The target is a stress-response A/B barrel domain-containing protein from the fungal family Kickxellaceae, and the sequence here may cover just one domain. The site runs from the end of a helix through a loop into a strand, with the N-terminus and other nearby segments around its edge. The binder is a nanobody (VHH).

Target sequence: MSAAAKPFVHIVLLAVKPSAPAALVAEVERELNALAQHIPCVLSARCGRTVTQRGRQYTHGLVVELQARDQLQAYADHPAHQAVLAKIAQITGEPSLAIDF

Starting nanobody: EVQVVESGGGLVQPGGSLRLSCAASGFSLSRPGSKVAWYRQAPGNQHERVAIITLEGDTDYRDSVKGRFTISRDNAKNTGYLQMNSLKSEDTAVYYCATIWVGTRGPSEREFYWGQGTQVTVSS

Folding the sequences together gives this model.
Amino acid sequence: MSAAAKPFVHIVLLAVKPSAPAALVAEVERELNALAQHIPCVLSARCGRTVTQRGRQYTHGLVVELQARDQLQAYADHPAHQAVLAKIAQITGEPSLAIDF
Amino acid sequence: EVQVVESGGGLVQPGGSLRLSCAASGFSLSRPGSKVAWYRQAPGNQHERVAIITLEGDTDYRDSVKGRFTISRDNAKNTGYLQMNSLKSEDTAVYYCATIWVGTRGPSEREFYWGQGTQVTVSS
Repeated sequence: MSAAAKPFVHIVLLAVKPSAPAALVAEVERELNALAQHIPCVLSARCGRTVTQRGRQYTHGLVVELQARDQLQAYADHPAHQAVLAKIAQITGEPSLAIDF
Repeated sequence: EVQVVESGGGLVQPGGSLRLSCAASGFSLSRPGSKVAWYRQAPGNQHERVAIITLEGDTDYRDSVKGRFTISRDNAKNTGYLQMNSLKSEDTAVYYCATIWVGTRGPSEREFYWGQGTQVTVSS
């Protein structure tokens, strides 16, 4: 049960290009917010645009909680994650930043 | 008023099979973001998740039960199931069904309900 255990936290910062089509950006946002509904090992997921200017080049944040570290590979390999990752590649021009704890 | 009732437990010999049922009320298994999970707890141990299934049918299993246990759901009957084959003595535990809802706005959009459990005993 997630309430008794410390979840593994995966944080990603995305640098979405200004030139990226707005419809595709919205699609990526929606799909990232729905990861917990589609991926069994995901406890929660939330994606949002920065509302301040303190994020440097990064325009979006994603926070994903997994039950344990050993589920990170299953998350990475899940078709829903892979599908949105392909779309992320179309709207970003530089590597995303990831922090795990 | 959410209720979750497990049934189907019992005493079985090693190598045997049981099918557990999970009847939910006050909670819809057809709701987008719903999941069904089975947990188990043996005396002196913590609860461990055995299997989980999403609305779309994607599953995840604990390594020790892969290939022997199958989770499923019948949304029309608002019921989840765990088919347990090739049972071993180490599968002896109380089994709990969890009905879970997750939303799209992070951890605050999560509901978790489970029942009283059903005993499974595997013994020769």

Both chains are numbered sequentially, without an antibody numbering scheme. All structures and binding effects described here are computed rather than measured. Each trial makes one or more replacements in the parent, meaning the best design so far, and is judged against it.

## Trial 1: V102T/P107D

Both replacements are in CDR3, where V102 rests against target A36 and Q37, with a backbone hydrogen bond to Q37, and P107 lies against target S44. The variant is predicted to underperform the parent by a wide margin. It has no reliable bound model. Putting polar groups at these nonpolar positions may be costly, but the two effects cannot be separated.

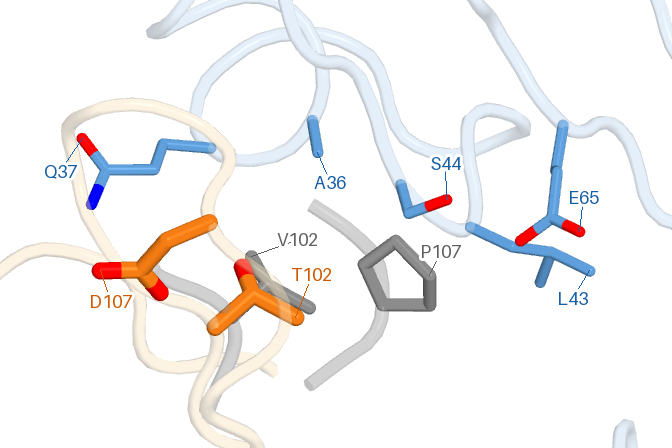
V102T/P107D laid onto the parent's pose, with old side chains in gray, new ones in orange, and target A36, Q37, L43, S44 and E65 in blue. In every panel, a dashed line is a polar contact in that particular model; some don't hold up in repeat predictions, and the text doesn't count them.

## Trial 2: G106N

G106 in CDR3 makes a backbone-to-backbone hydrogen bond with A45 in the target strand. With G106N, the nanobody is expected to bind far more loosely. Its placement becomes uncertain. Glycine probably allows a close approach or a backbone conformation that asparagine cannot easily match.

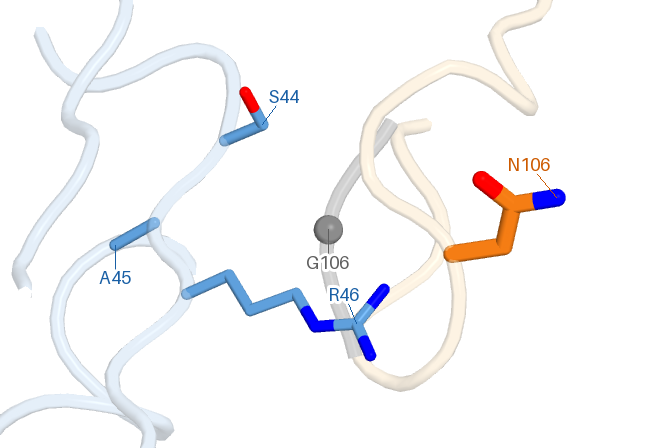
G106N with target S44, A45 and R46.

## Trial 3: R105E

R105 in CDR3 only grazes target A45 and R46. The R105E change seems to hurt predicted binding. The glutamate still brushes target R46, but the bond between binder G106 and target A45 is gone. A slight shift of the loop may outweigh any attraction between the opposite charges.

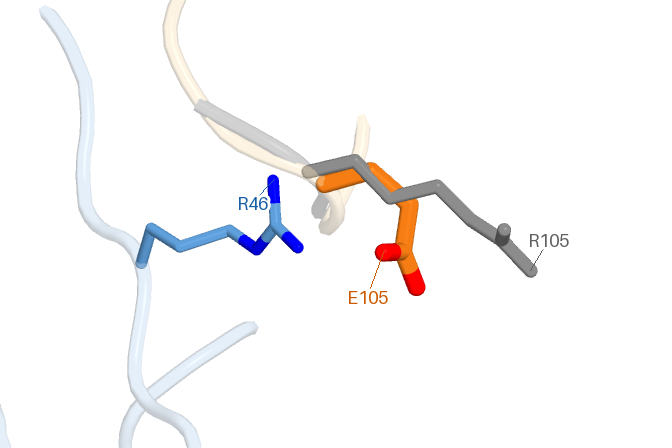
R105E with target R46.

## Trial 4: K35L

K35 in CDR1 hydrogen-bonds to the backbone of target A36, I39, P40 and V42. When K35L is modeled, it appears to impair binding severely. No dependable complex emerges. Lysine's ammonium group suits the carbonyls left exposed where a helix gives way to a loop, and leucine likely fails because its side chain offers them no donor.

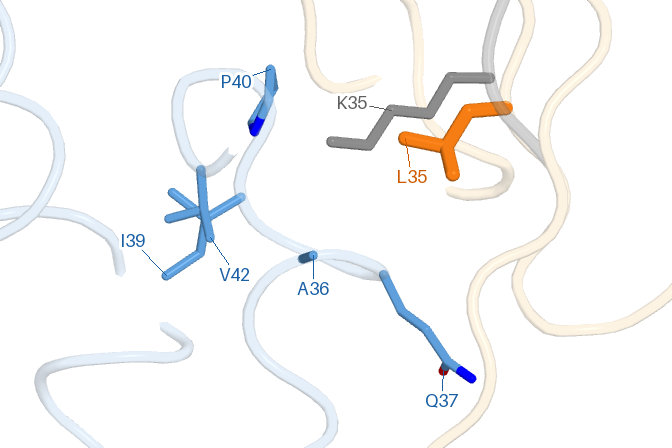
K35L with target A36, Q37, I39, P40 and V42.

## Trial 5: V102Y

This replacement puts an aromatic ring where the binder's valine meets A36 and Q37 of the target helix. Introducing V102Y is predicted to lower binding sharply. The new contacts cannot be assigned, but with the backbone already within hydrogen-bonding distance of the target, there may be too little room for tyrosine.

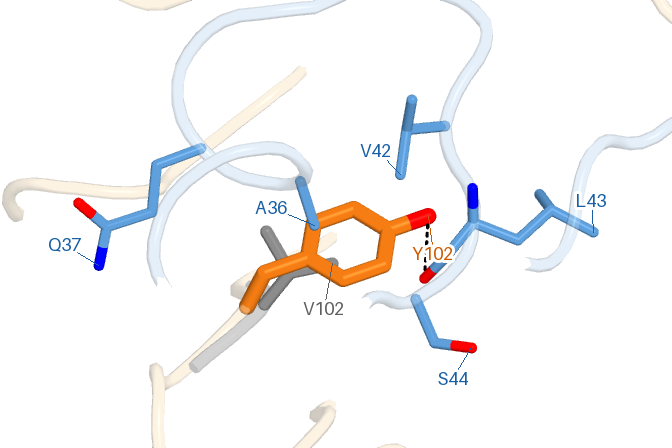
V102Y with target A36, Q37, V42, L43 and S44.

## Trial 6: D58S

D58 in CDR2 sits against target P40 and hydrogen-bonds to target H78. In the prediction, D58S seems to help binding, and this variant becomes the parent. Serine keeps the same interactions, so the contacts alone do not explain the gain. A small neutral hydroxyl may be cheaper to partly bury than a carboxylate.

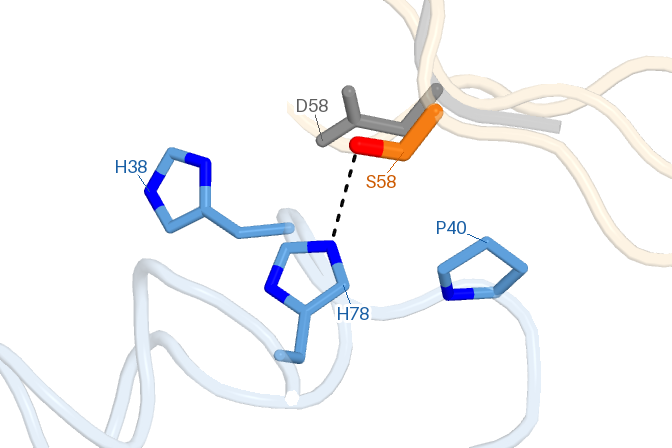
D58S with target H38, P40 and H78.

## Trial 7: I52W/E56I

In CDR2, I52 contacts target P40, while E56 leans on target H38 and hydrogen-bonds to it. The variant is computed to fall far short of the parent. It cannot be positioned reliably. Tryptophan could crowd the proline, and the new isoleucine has no side-chain hydrogen bond to offer, so either or both could be responsible.

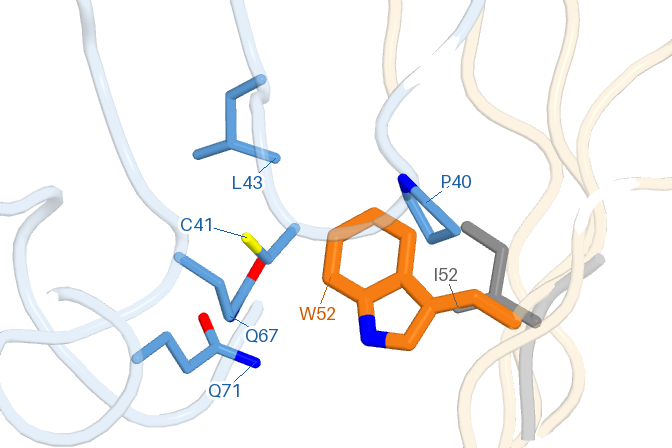
I52W with target P40, C41, L43, Q67 and Q71.

## Trial 8: S58Q

The parent's S58 touches target P40 and hydrogen-bonds to target H78. With S58Q, predicted binding is looser. Glutamine retains these interactions and also lies against H78, while binder Y39 picks up a contact with target M1. The added contact evidently does not pay, perhaps because a long, flexible side chain is harder to accommodate here.

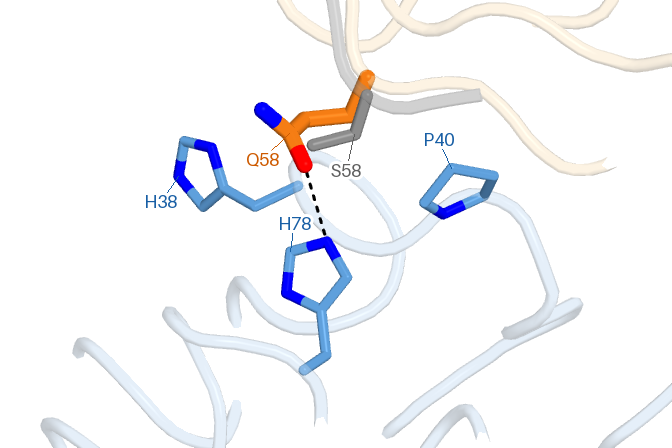
S58Q with target H38, P40 and H78.

## Trial 9: T104S

T104 in CDR3 nestles against N33 and A34 of the target helix. The T104S change seems to hurt modeled binding badly. No trustworthy bound arrangement remains. Serine keeps the hydroxyl, which suggests that threonine's methyl group matters, either by filling space or by restraining the loop through branching.

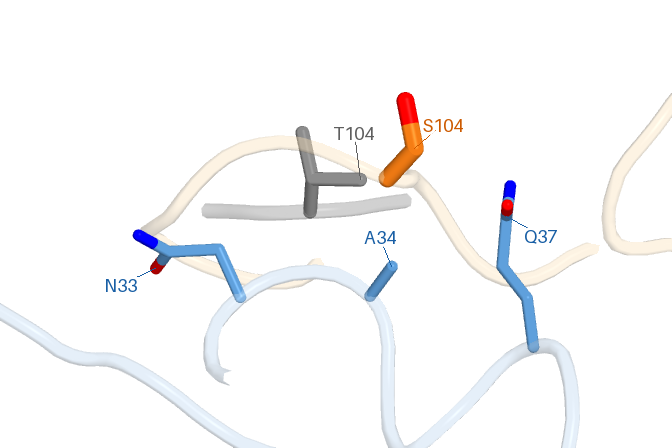
T104S with target N33, A34 and Q37.

## Trial 10: E56L

Binder E56 lies alongside target H38 and hydrogen-bonds to it. Modeled on its own, E56L appears to impair binding greatly. The geometry of the complex is left unresolved. Leucine has comparable bulk but no polar group, so the carboxylate's interaction with the histidine is probably what is missed.

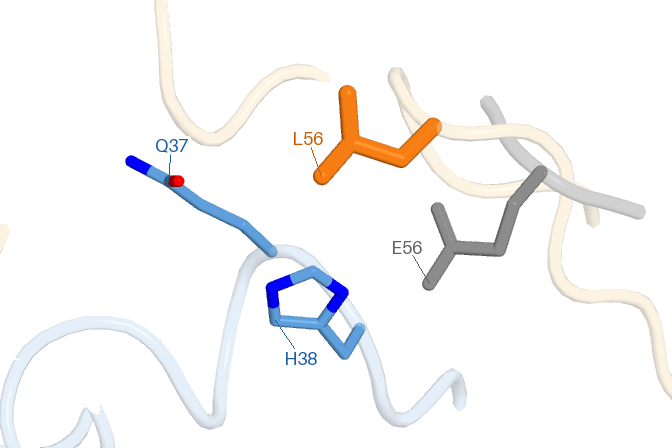
E56L with target Q37 and H38.

## Trial 11: V102Y

The tyrosine replacement now comes in the parent carrying D58S, where V102 still meets target A36 and Q37. Introducing it is expected to lower binding steeply. As in trial 5, there is no credible bound model, consistent with a local shortage of space that the CDR2 change does not relieve.

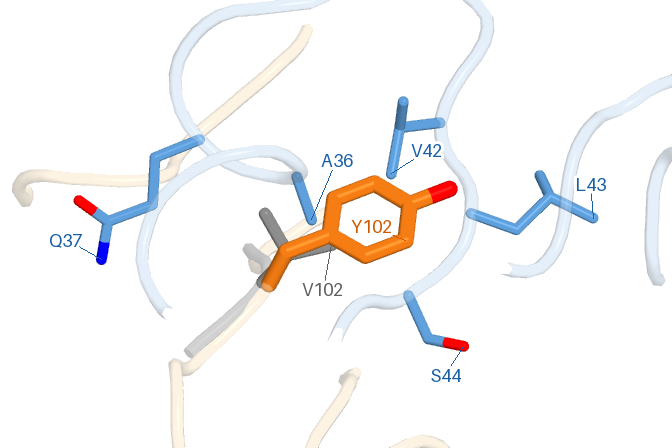
V102Y with target A36, Q37, V42, L43 and S44.

## Trial 12: E56D/G106A

Binder E56 hydrogen-bonds to target H38, and binder G106 to the backbone of target A45. Together, these replacements seem very harmful to predicted binding. The nanobody has no well-defined position. Aspartate may be too short to reach the histidine, and alanine may disturb the backbone pairing, but neither is tested alone.

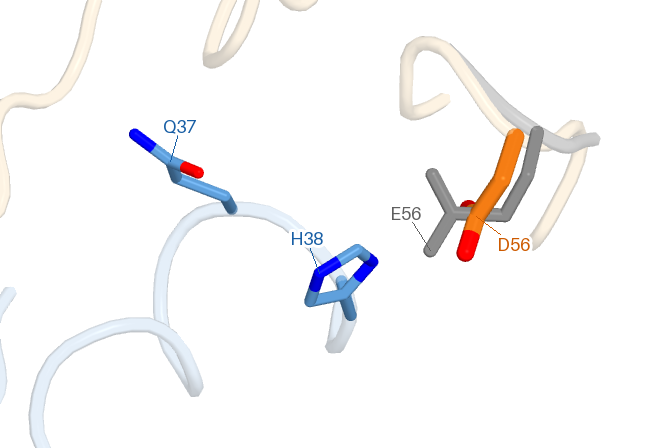
E56D with target Q37 and H38.

## Trial 13: P107N

The ring of binder P107 rests on S44 in the target strand. The P107N variant is predicted to perform far below the parent. Its contacts cannot be read with confidence. Asparagine gives up both the backbone restraint and the nonpolar surface of proline, and either loss could matter.

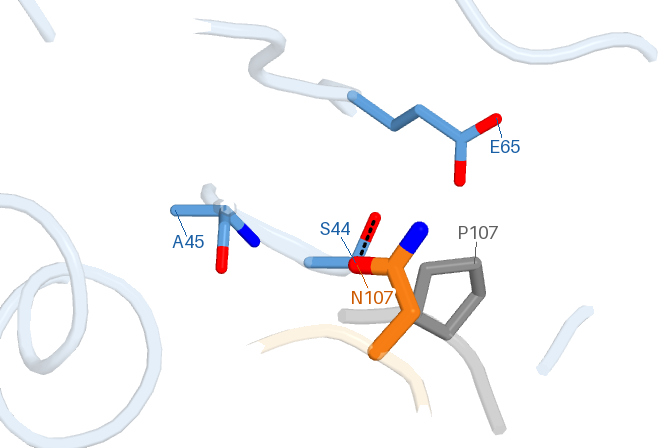
P107N with target S44, A45 and E65.

## Trial 14: P107L

Here leucine takes the place of the same proline beside target S44. The nanobody is expected to bind more loosely than the parent, though the drop is smaller than with asparagine. Leucine touches target S44 and reaches target E65, but binder G106 loses its bond to target A45. A nonpolar side chain seems to preserve the packing, while proline may also hold the neighboring backbone in position.

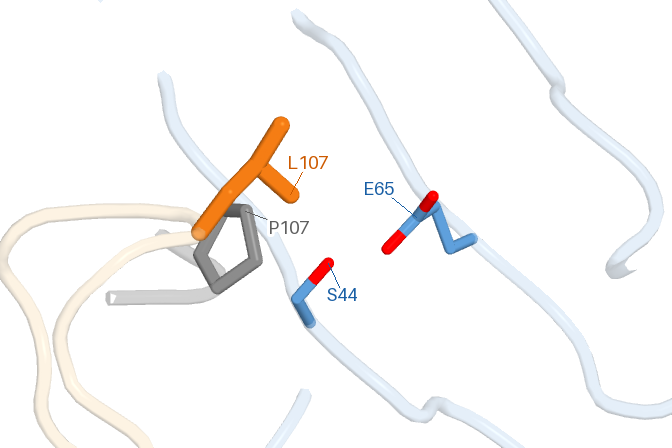
P107L with target S44 and E65.

## Trial 15: I52V/G103Y

I52 in CDR2 abuts target P40, and G103 in CDR3 only skims target N33 and Q37. The combined change seems to do heavy damage to computed binding. No convincing complex results. Valine may cover the proline less well, or tyrosine may distort CDR3 beside the helix; this trial cannot tell which.

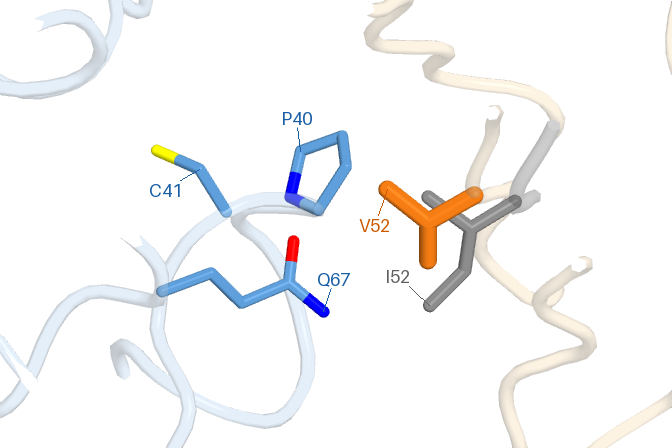
I52V with target P40, C41 and Q67.

## Trial 16: D60L

D60 in CDR2 hydrogen-bonds to target Q71. When D60L is modeled, it appears to enhance binding, and it joins D58S in the parent. Leucine gives up the hydrogen bond and settles against target P40 and C41. Covering this nonpolar patch is probably worth more than a polar interaction that must compete with water.

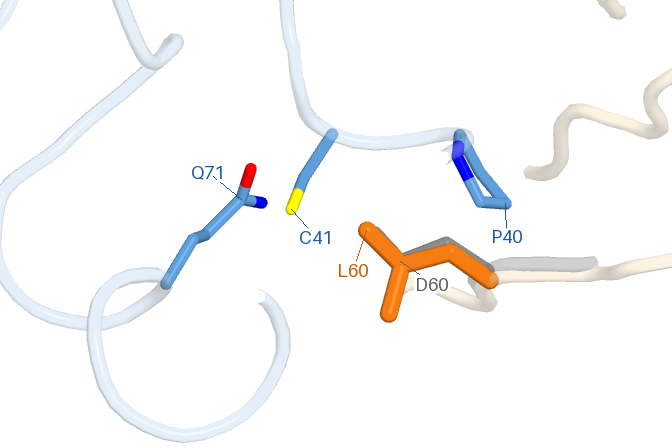
D60L with target P40, C41 and Q71.

## Trial 17: S58T/R110E

Binder S58 contacts target P40 and hydrogen-bonds to target H78, while R110 in CDR3 lies along target L43. Introducing S58T/R110E is predicted to lower binding drastically. The bound structure is too uncertain to interpret. Threonine's branch may crowd its surroundings, or the shorter, oppositely charged glutamate may fail to stand in for arginine; their contributions are not isolated.

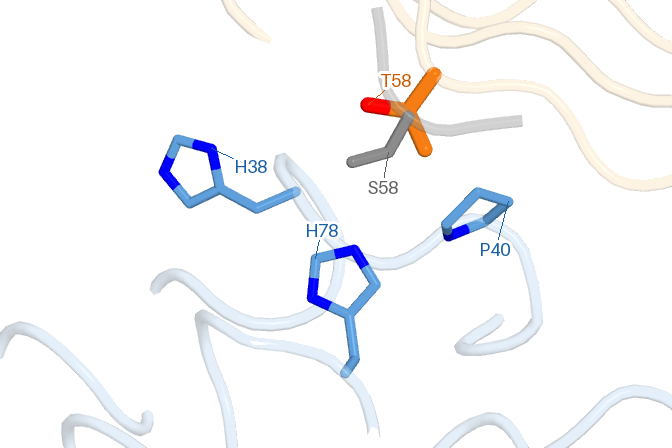
S58T with target H38, P40 and H78.

## Trial 18: P32Q/F112E

P32 in CDR1 makes glancing contact with target Q37, as F112 in CDR3 does with target M1. The pair seems to help predicted binding, and both replacements are carried forward. Binder Q32 just brushes target Q37 and H38, and binder E112 just reaches target S2. Such faint contacts do not explain the gain, and neither replacement can take the credit alone.

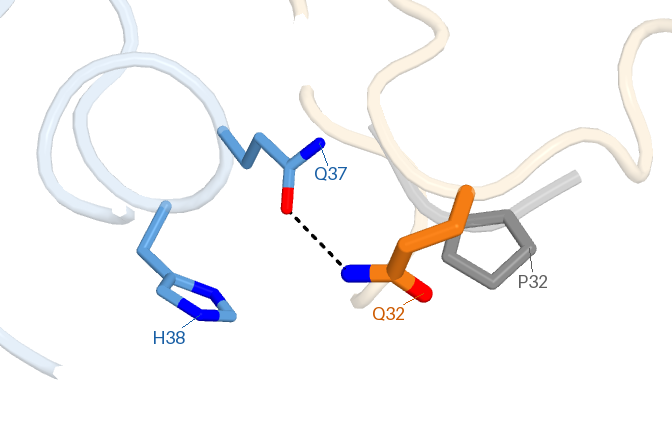
P32Q with target Q37 and H38.

## The best design and what the target favors

The best design of the series carries P32Q/D58S/D60L/F112E. It is predicted to bind far better than the starting nanobody, and its interface is modeled with confidence.

Final nanobody: EVQVVESGGGLVQPGGSLRLSCAASGFSLSRQGSKVAWYRQAPGNQHERVAIITLEGSTLYRDSVKGRFTISRDNAKNTGYLQMNSLKSEDTAVYYCATIWVGTRGPSEREEYWGQGTQVTVSS

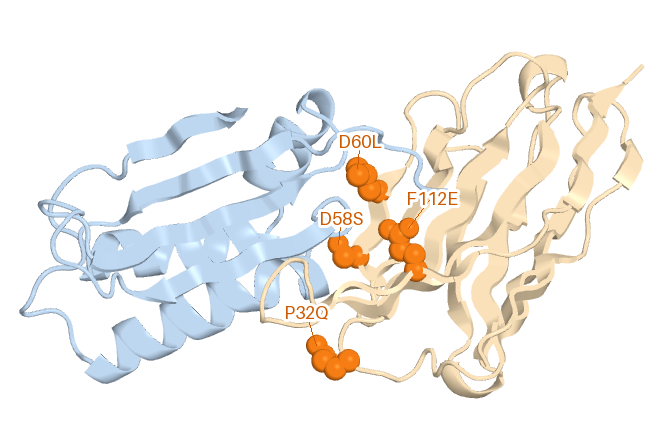
The whole final complex, with the target in pale blue, the binder in pale orange, and side chains that differ from the start as orange spheres.

The predictions favor a binder that satisfies the backbone of the target loop while covering its nonpolar surface. Binder K35 supplies the hydrogen bonds, and binder I52, T54, S58 and L60 gather around target P40, with L60 extending to target C41. At binder position 60, leucine is preferred to aspartate. The target's histidines appear to want polar partners: glutamate at 56 for H38, and at 58 a small serine, ahead of aspartate or glutamine, for H78.

In CDR3, the predictions favor compact, branched V102 and T104 against the target helix, followed by G106 and P107 along the strand, with R105 preferred to glutamate between them. The final model also has binder R110 hydrogen-bonding to the backbone of target L43, framework Y39 and R49 bonding to target Q67, and framework W114 against target M1, although none of these is tested on its own.

The replacements to avoid, by these predictions, are nonpolar ones at binder 35 or 56, a bulky ring at 102, loss of the methyl group at 104, and those at 105 to 107 that disturb the backbone bond to target A45.